# Mutating an antibody Fv against PqqA binding protein

The target is the PqqA binding protein of Kluyvera intermedia: MKDNVIPAFRRGYRMQWEAAQDSHVVLYPEGMAKLNETAVAILELVDGKQDVAAIVATLDARFPDAGGVGDDVKEFLQSAIEQKWIQCREPE

The starting Fv, numbered sequentially along each chain: VH: QVQLVQSGAEVKKPGASVKVSCKAFGYTFTRYAIHWVRQAPGQGLEWVGWISMLLRTTRYAQKFQGRVTMTRDTSISTAYMELSRLRSDDTAVYYCARIRSIFSLSADSWGQGTMVTVSS VL: DIQMTQSPSSVSASVGDRVTIACQASQYVGNFLNWYQQRPGKAPQLLIYAASKLQSGVPSRFSGSGSGTDFTLTINSLQPEDFATYYCQQGLASTVTFGGGTKLEIK

Predicted starting complex, target first:
């Protein structure tokens, strides 16, 4: 996964809090997927505007004692692409 | 290289509390979360909860909510699970396990287990 | 909670056999599905993460497949050390759940 691609939720997908589930979820046209808190920490930064490098930098700054979280973030984003929750666009 | 070493076996009476420790070696403790998973004799694995060092949060299985507390001491790379108001069906081996993958919550290294026996 | 149903609950097989173990989730878990091996008297060990990815050091005779709600662990050419109990575990939801286990015994 290139550092300069820009992730965004696919059309019809979004993340929101669901009180009935006591959880954040990814909503899609035919259902929902519950999310753990670590997934939420990354997905809340997927806005269709910032690239992977910016997302990683934000999380590295938030968690300076972790010694860098970029590989974990990229592994997550790749899984989310495979699940068709998100897609990436390349910059021009 | 990654190793989790748990405290020794405990025998408790109903109504007491137990606190199990899990000391981590060979990795950056503050980067990875810890699962706590128990196994009653002859039974399967049951998730108790997790503590995320990264997010500084805890999540407990509903059946343990109000009876379990998970803490950590980062200065000695040690996680703790305390279970209160013990009853006989809490008799189990309690494991700590490191979560490497933020997403699949896969536990890639496990402690040796701590037997907790609750008997009158 | 997401219920994880494993089948069969036990299976008897010979060295060299091919065995498949099924795991079904009550709700969508995507590919956030892990498989563990537990030998008698030992802690569990991770075999497969993200439904199909082998953990480091796991022999290639182990493979995982599936996504969404239906998953399979396959062991090709069983070895004596493969006789153990196998658990699936979903890691998508904030509350983690395990399957009931499948005990693999030597015939």
């Amino acid at each position: 996964m290139k550092d300069n691609v820009i992730p965004a939720f696919r059309r019809g997908y979004r993340m929101q809090w669901e009180a009935a589930q006591d959880s954040h979820v990814v909503l899609y046209p035919e259902g929902m997927a519950k999310l753990n808190e670590t997934a939420v920490a990354i997905l809340e930064l997927v806005d269709g505007k910032q690239d992977v490098a910016a997302i990683v930098a934000t999380l590295d700054a938030r968690f300076p004692d972790a010694g860098g979280v970029g590989d974990d973030v990229k592994e997550f984003l790749q899984s989310a692409i495979e699940q068709k929750w998100i897609q990436c666009r390349e910059p021009e | 290289q990654v190793q989790l070493v748990q405290s020794g076996a405990e025998v408790k009476k109903p109504g007491a509390s137990v606190k199990v420790s899990c000391k981590a070696f060979g990795y950056t403790f503050t980067r990875y979360a810890i699962h706590w998973v128990r196994q009653a004799p002859g039974q399967g694995l049951e998730w108790v909860g997790w503590i995320s060092m990264l997010l500084r949060t805890t999540r407990y299985a509903q059946k343990f909510q109000g009876r379990v507390t998970m803490t950590r001491d980062t200065s000695i790379s040690t996680a703790y699970m305390e279970l209160s108001r013990l009853r006989s069906d809490d008799t189990a081996v309690y494991y700590c396990a490191r979560i490497r993958s933020i997403f699949s919550l896969s536990a890639d290294s496990w402690g040796q287990g701590t037997m907790v026996t609750v008997s009158s | 909670d997401i219920q994880m149903t494993q089948s069969p609950s036990s299976v008897s097989a010979s060295v060299g056999d091919r065995v498949t173990i099924a795991c079904q989730a009550s709700q969508y878990v995507g590919n956030f599905l892990n498989w563990y091996q537990q030998r008698p008297g030992k802690a569990p060990q991770l075999l497969i993460y993200a439904a199909s990815k082998l953990q480091s050091g796991v022999p290639s005779r182990f493979s995982g497949s599936g996504s969404g709600t239906d998953f399979t662990l396959t062991i090709n050419s069983l070895q004596p050390e493969d006789f153990a109990t196998y658990y699936c575990q979903q890691g998508l939801a904030s509350t983690v759940t395990f399957g009931g286990g499948t005990k693999l015994e030597i015939k």

In the starting model, the heavy chain covers a largely helical surface, including target E37, T38 and the stretch from F63 to D72. The light chain meets target A33, K34, N36 and the stretch from S79 to W85. All structures and outcomes here are computed, and none is confirmed by experiment. Each variant is built on the reference, the best design so far.

## Variant 1

Heavy-chain R100→K and S101→F change two CDR-H3 residues that only graze target E75. In the prediction, the pair neither helps nor hurts binding and is not kept. F101 rests against E75 while light-chain F32 loses target W85, possibly an even trade.

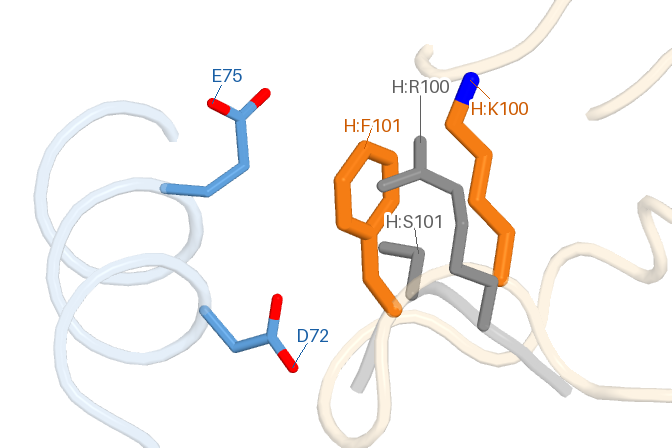
Heavy-chain R100→K and S101→F near target D72 and E75, with old side chains gray, new ones orange and target residues blue. The close-ups each come from a single predicted structure, whose polar contacts are dashed; some don't hold up in repeat predictions, and the text doesn't count them.

## Variant 2

The mutations are light-chain Y28→F, L92→A and S94→Q. Y28 hydrogen-bonds to target Q83, both Y28 and L92 lean on W85, and S94 touches N36. Swap these in and the Fv is predicted to be a far weaker binder. The model cannot place it reliably, so contacts offer no explanation.

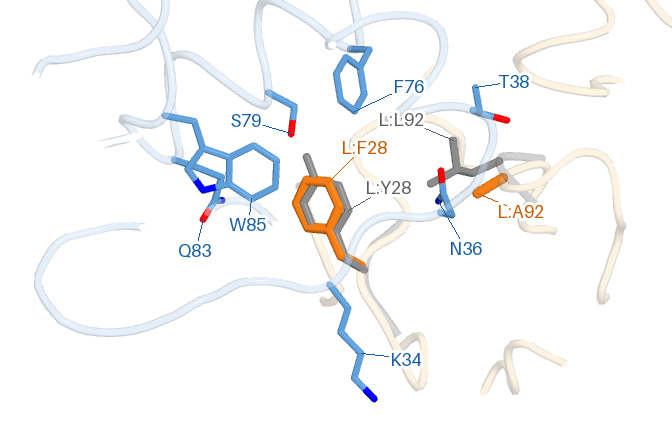
Light-chain Y28→F and L92→A near target N36, Q83 and W85, with the reference superposed on the variant.

## Variant 3

Heavy-chain L54→Y and light-chain A93→W enlarge two side chains, the first lying against target F63 and A66, the second against K34. Versus the reference, this variant is expected to bind far worse. No dependable pose emerges; crowding is plausible at either position.

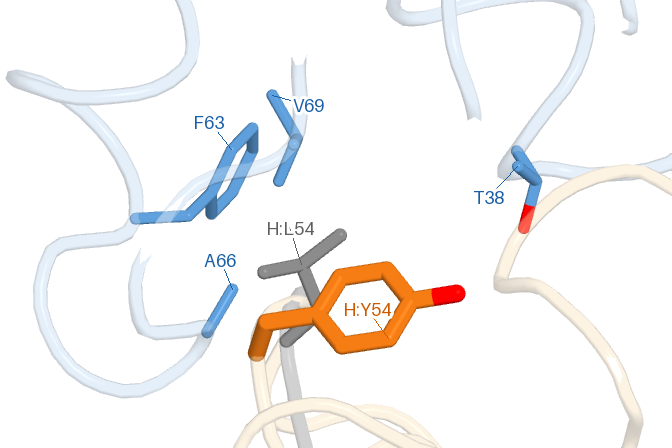
Heavy-chain L54→Y near target T38, F63, A66 and V69.

## Variant 4

Heavy-chain R59→H alters the salt-bridge partner of target E37, while light-chain Y28→I and L92→H replace two neighbours of target W85. The computed effect on binding is unfavorable. H59 hydrogen-bonds to E37 and H92 keeps W85, but light-chain positions 28 and 31 lose their hydrogen bonds to Q83. Those losses and the missing charge pair may contribute.

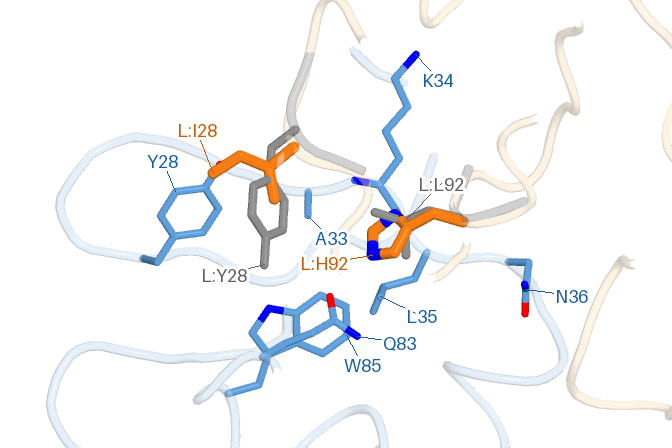
Light-chain Y28→I and L92→H near target Y28, K34, Q83 and W85.

## Variant 5

Light-chain Q27→W accompanies Y28→I in CDR-L1. Q27 scarcely reaches target K34, whereas Y28 engages A33, Q83 and W85. The pair is predicted to improve binding slightly and becomes the reference. W27 spreads over target Q21, M32 and K34, and I28 meets the target's own Y28. The broad indole probably offsets the tyrosine's lost contacts.

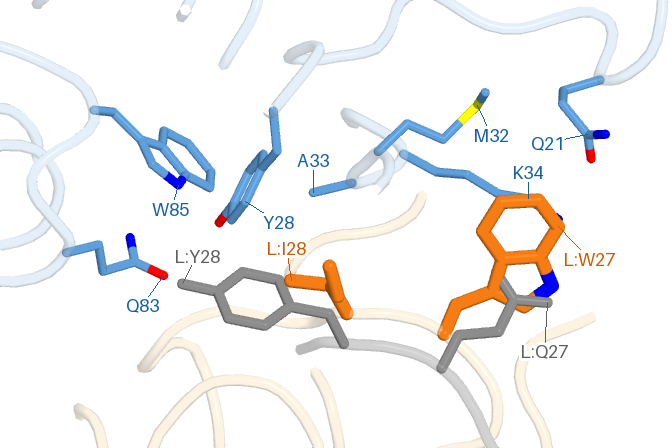
Light-chain Q27→W and Y28→I near target Q21, Y28, M32 and K34.

## Variant 6

Heavy-chain L54→P changes a contact with target F63, and light-chain I28→Y restores tyrosine beside target Y28. For modelled binding, the pair is essentially inconsequential, and the reference stays. P54 touches target A66 and the tyrosine regains A33, Q83 and W85. Heavy-chain R31, however, loses its salt bridge to target D72, perhaps cancelling the gain.

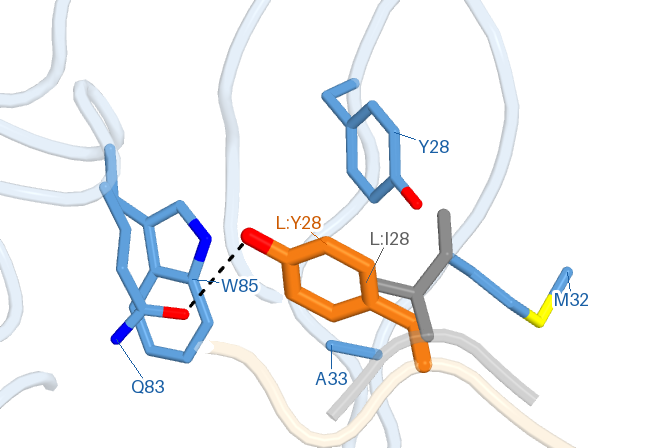
Light-chain I28→Y near target Y28, A33, Q83 and W85.

## Variant 7

Heavy-chain R31→L and W50→K come with light-chain W27→T and L92→T. R31 pairs with target D72, W50 brushes E37, W27 covers M32, and L92 lies against L35 and W85. Evaluated together, they hurt predicted binding severely. The pose is uncertain, so no single mutation can be blamed.

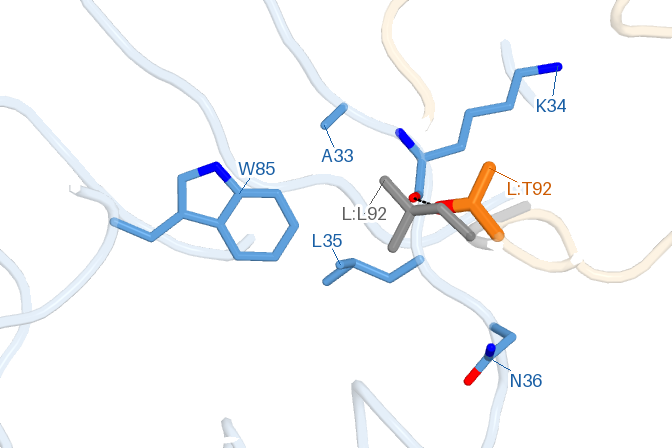
Light-chain L92→T near target L35, N36 and W85.

## Variant 8

Heavy-chain L54→P and light-chain I28→Y return, at the contacts with target F63 and Y28, now with light-chain G91→T. The glycine's backbone hydrogen-bonds to target N36. With all three, the Fv ends up a stronger predicted binder and becomes the reference.

Only T91 distinguishes this from variant 6, so it earns the credit in this background. It keeps the same backbone bond, while heavy-chain W50 gains target T38 and light-chain N31 gains S79. Threonine is less flexible than glycine and may steady CDR-L3.

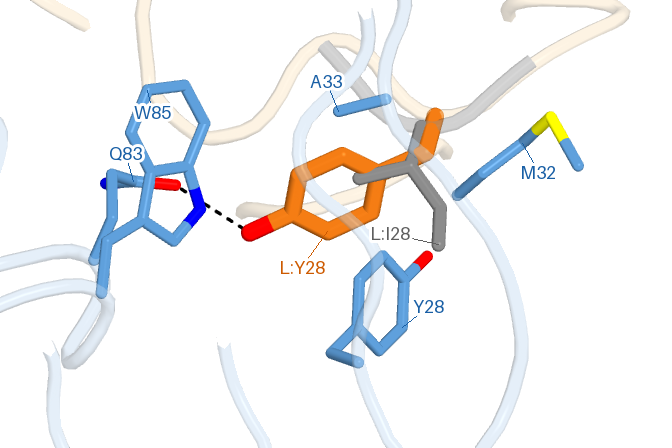
Light-chain I28→Y beside target Y28, M32, A33, Q83 and W85.

## Variant 9

Heavy-chain R31→S, L55→I and I102→T span all three CDRs. R31 contacts target A66 and G67, L55 contacts T38 and F63, and I102 contacts V69 and D72. Against the reference, the variant binds far worse in the prediction. I55 keeps both partners, but S31 retains only a hydrogen bond to A66, and T102 bonds to D72 while leaving V69. The polar contacts seem a poor substitute for the lost packing.

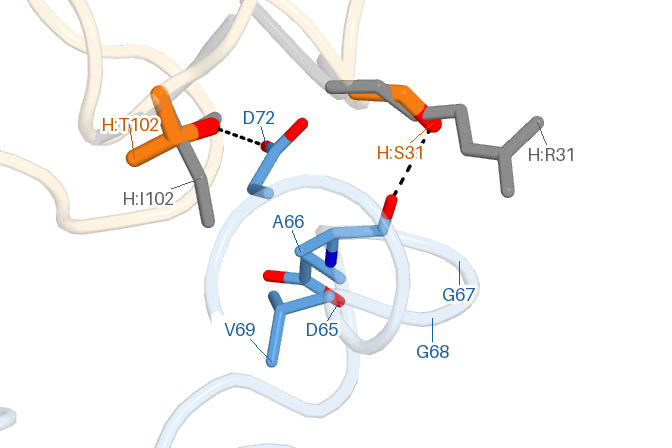
Heavy-chain R31→S and I102→T near target A66, G67, V69 and D72.

## Variant 10

Heavy-chain S101→R and I102→L change residues resting on target D72, and light-chain W27→Q removes the indole from Q21, M32 and K34. The predicted effect on binding is unfavorable. R101 forms salt bridges with target D72 and E75, and L102 keeps its packing, but Q27 hardly reaches the surface. Heavy-chain T30, R31 and W50 also shed contacts, and the losses apparently outweigh the new charge pairs.

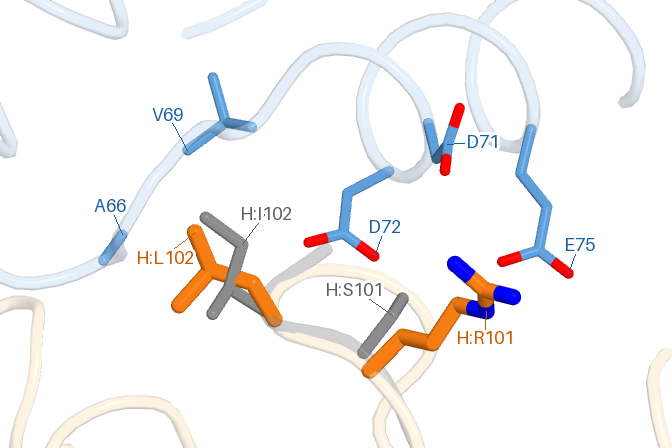
Heavy-chain S101→R and I102→L near target V69, D72 and E75.

## Variant 11

Heavy-chain I102→L now comes with light-chain A93→G. I102 sits on target V69 and D72, while A93 skims K34 and N36. The pair is expected to impair binding. L102 adds target A66, but heavy-chain T30 and L55 lose D65 and T38, respectively. Altered branching at 102 or a looser CDR-L3 could be responsible.

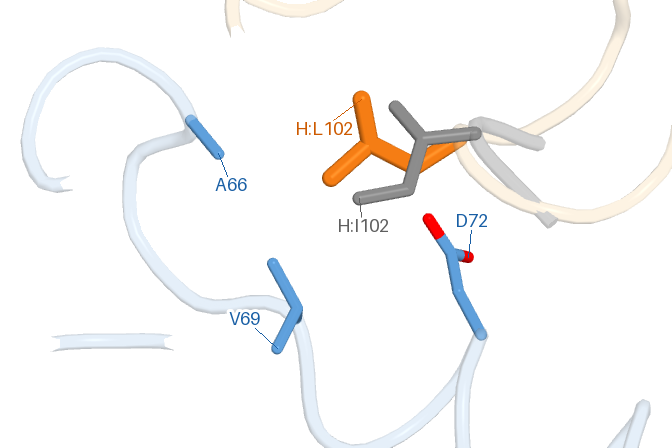
Heavy-chain I102→L near target A66, V69 and D72.

## Variant 12

Heavy-chain R56→L, R59→K and F103→N join light-chain N31→Q. The arginines pair with target D65 and E37, F103 nestles among T38, I42, V69, D72 and V73, and N31 hydrogen-bonds to S79, E82 and Q83. For predicted binding, the set is very harmful. Losing the phenyl ring from a largely nonpolar pocket is a reasonable suspect, but there is no trustworthy pose to check.

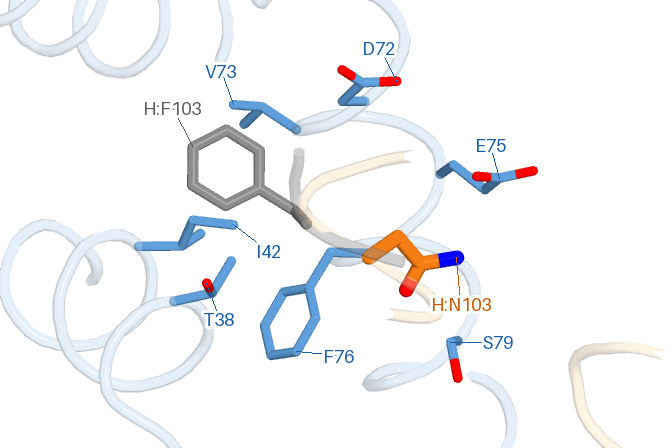
Heavy-chain F103→N near target T38, I42, V73 and F76.

## Variant 13

The mutations are heavy-chain R56→G, T57→I, S101→G and D108→A. R56 pairs with target D65, T57 grazes E37, S101 touches D72, and D108 has no lasting contact. Evaluated as a set, they help predicted binding, and all enter the reference.

I57 and heavy-chain L55 now lie against target E37, and heavy-chain P54 reaches F63. G56, G101 and A108 make little or no contact. Better CDR-H2 packing may explain the gain, though changes in loop shape could matter too.

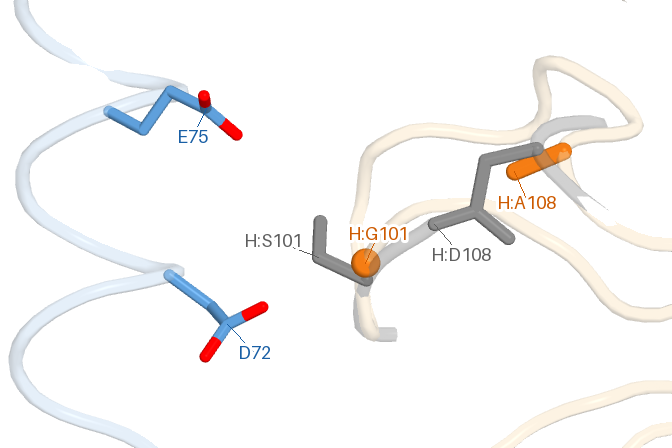
Heavy-chain S101→G and D108→A, shown with target D72 and E75.

## Variant 14

Heavy-chain L55→Q comes with light-chain Y28→V and S94→K. L55 covers target E37, T38 and F63, the tyrosine meets target Y28, A33 and W85, and S94 skirts N36. Swap these in and predicted binding is much like that of the reference, which stays. V28 makes only glancing contact, but Q55 and K94 hydrogen-bond to the target backbone at R62 and D22, respectively, perhaps compensating.

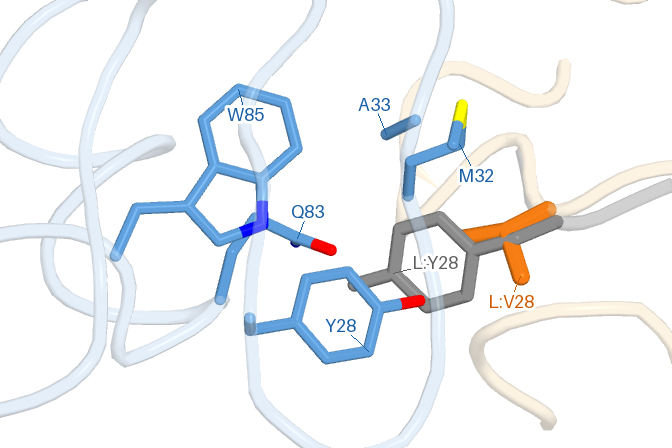
Light-chain Y28→V near target Y28, M32, A33 and W85.

## Variant 15

Heavy-chain P54→L, I57→L and I102→R accompany light-chain W27→Q. The old residues lie against target F63, E37, V69 and M32, respectively. Versus the reference, the variant is computed to bind far worse, and its placement is unreliable. Arginine may fit poorly beside nonpolar V69 despite the nearby D72, but nothing isolates it.

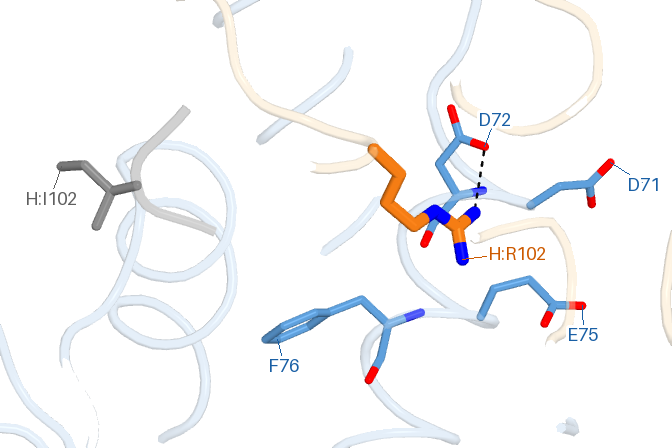
Heavy-chain I102→R near target D71, D72, E75 and F76, with the reference superposed on the variant.

## Variant 16

Heavy-chain I102→F joins light-chain W27→Q and L92→A. I102 touches target V69 and D72, W27 covers Q21, M32 and K34, and L92 leans on W85. The set is predicted to make little difference to binding and is not kept. Q27 and A92 give up packing, although A92 preserves the backbone bonds to target N36. F102 extends to target F63 and A66, which may balance those losses.

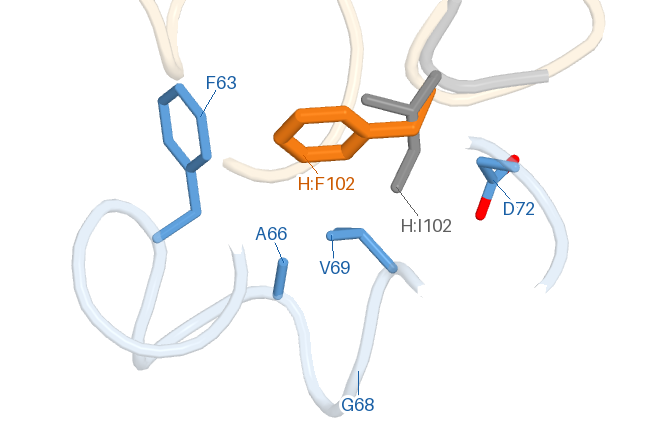
Heavy-chain I102→F near target F63, A66, V69 and D72.

## The resulting design

Variant 13 is the best overall, with far better predicted binding than the start: VH: QVQLVQSGAEVKKPGASVKVSCKAFGYTFTRYAIHWVRQAPGQGLEWVGWISMPLGITRYAQKFQGRVTMTRDTSISTAYMELSRLRSDDTAVYYCARIRGIFSLSAASWGQGTMVTVSS VL: DIQMTQSPSSVSASVGDRVTIACQASWYVGNFLNWYQQRPGKAPQLLIYAASKLQSGVPSRFSGSGSGTDFTLTINSLQPEDFATYYCQQTLASTVTFGGGTKLEIK

It carries heavy-chain L54→P, R56→G, T57→I, S101→G and D108→A, plus light-chain Q27→W and G91→T.

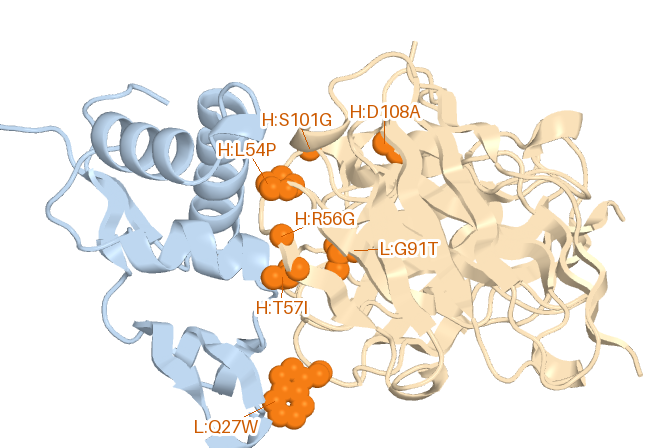
The final complex, with the target pale blue, the Fv pale orange and side chains that differ from the start as orange spheres.

## What this target wants

The predictions favor nonpolar heavy-chain side chains on the helical face: F103 among target T38, I42, V73 and F76, I102 on V69, and P54, L55 and I57 across F63 and E37. Around them, heavy-chain R31, R59 and R100 pair with target D72, E37 and E75.

On the light chain, they favor backbone hydrogen bonds from positions 91 and 92 to target N36, with threonine preferred over glycine at 91. N31 supplies hydrogen bonds to target S79 and Q83. Aromatics at light-chain 27, 28 and 32 cover target M32, A33 and W85, although 27 and 28 can shrink alongside other mutations.

The models argue against polar replacements at heavy-chain 102 or 103, shortening heavy-chain R31, and enlarging heavy-chain 54 and light-chain 93 together, though each warning rests on combined mutations. Extra salt bridges or hydrogen bonds do not ensure better predicted binding when packing is lost elsewhere.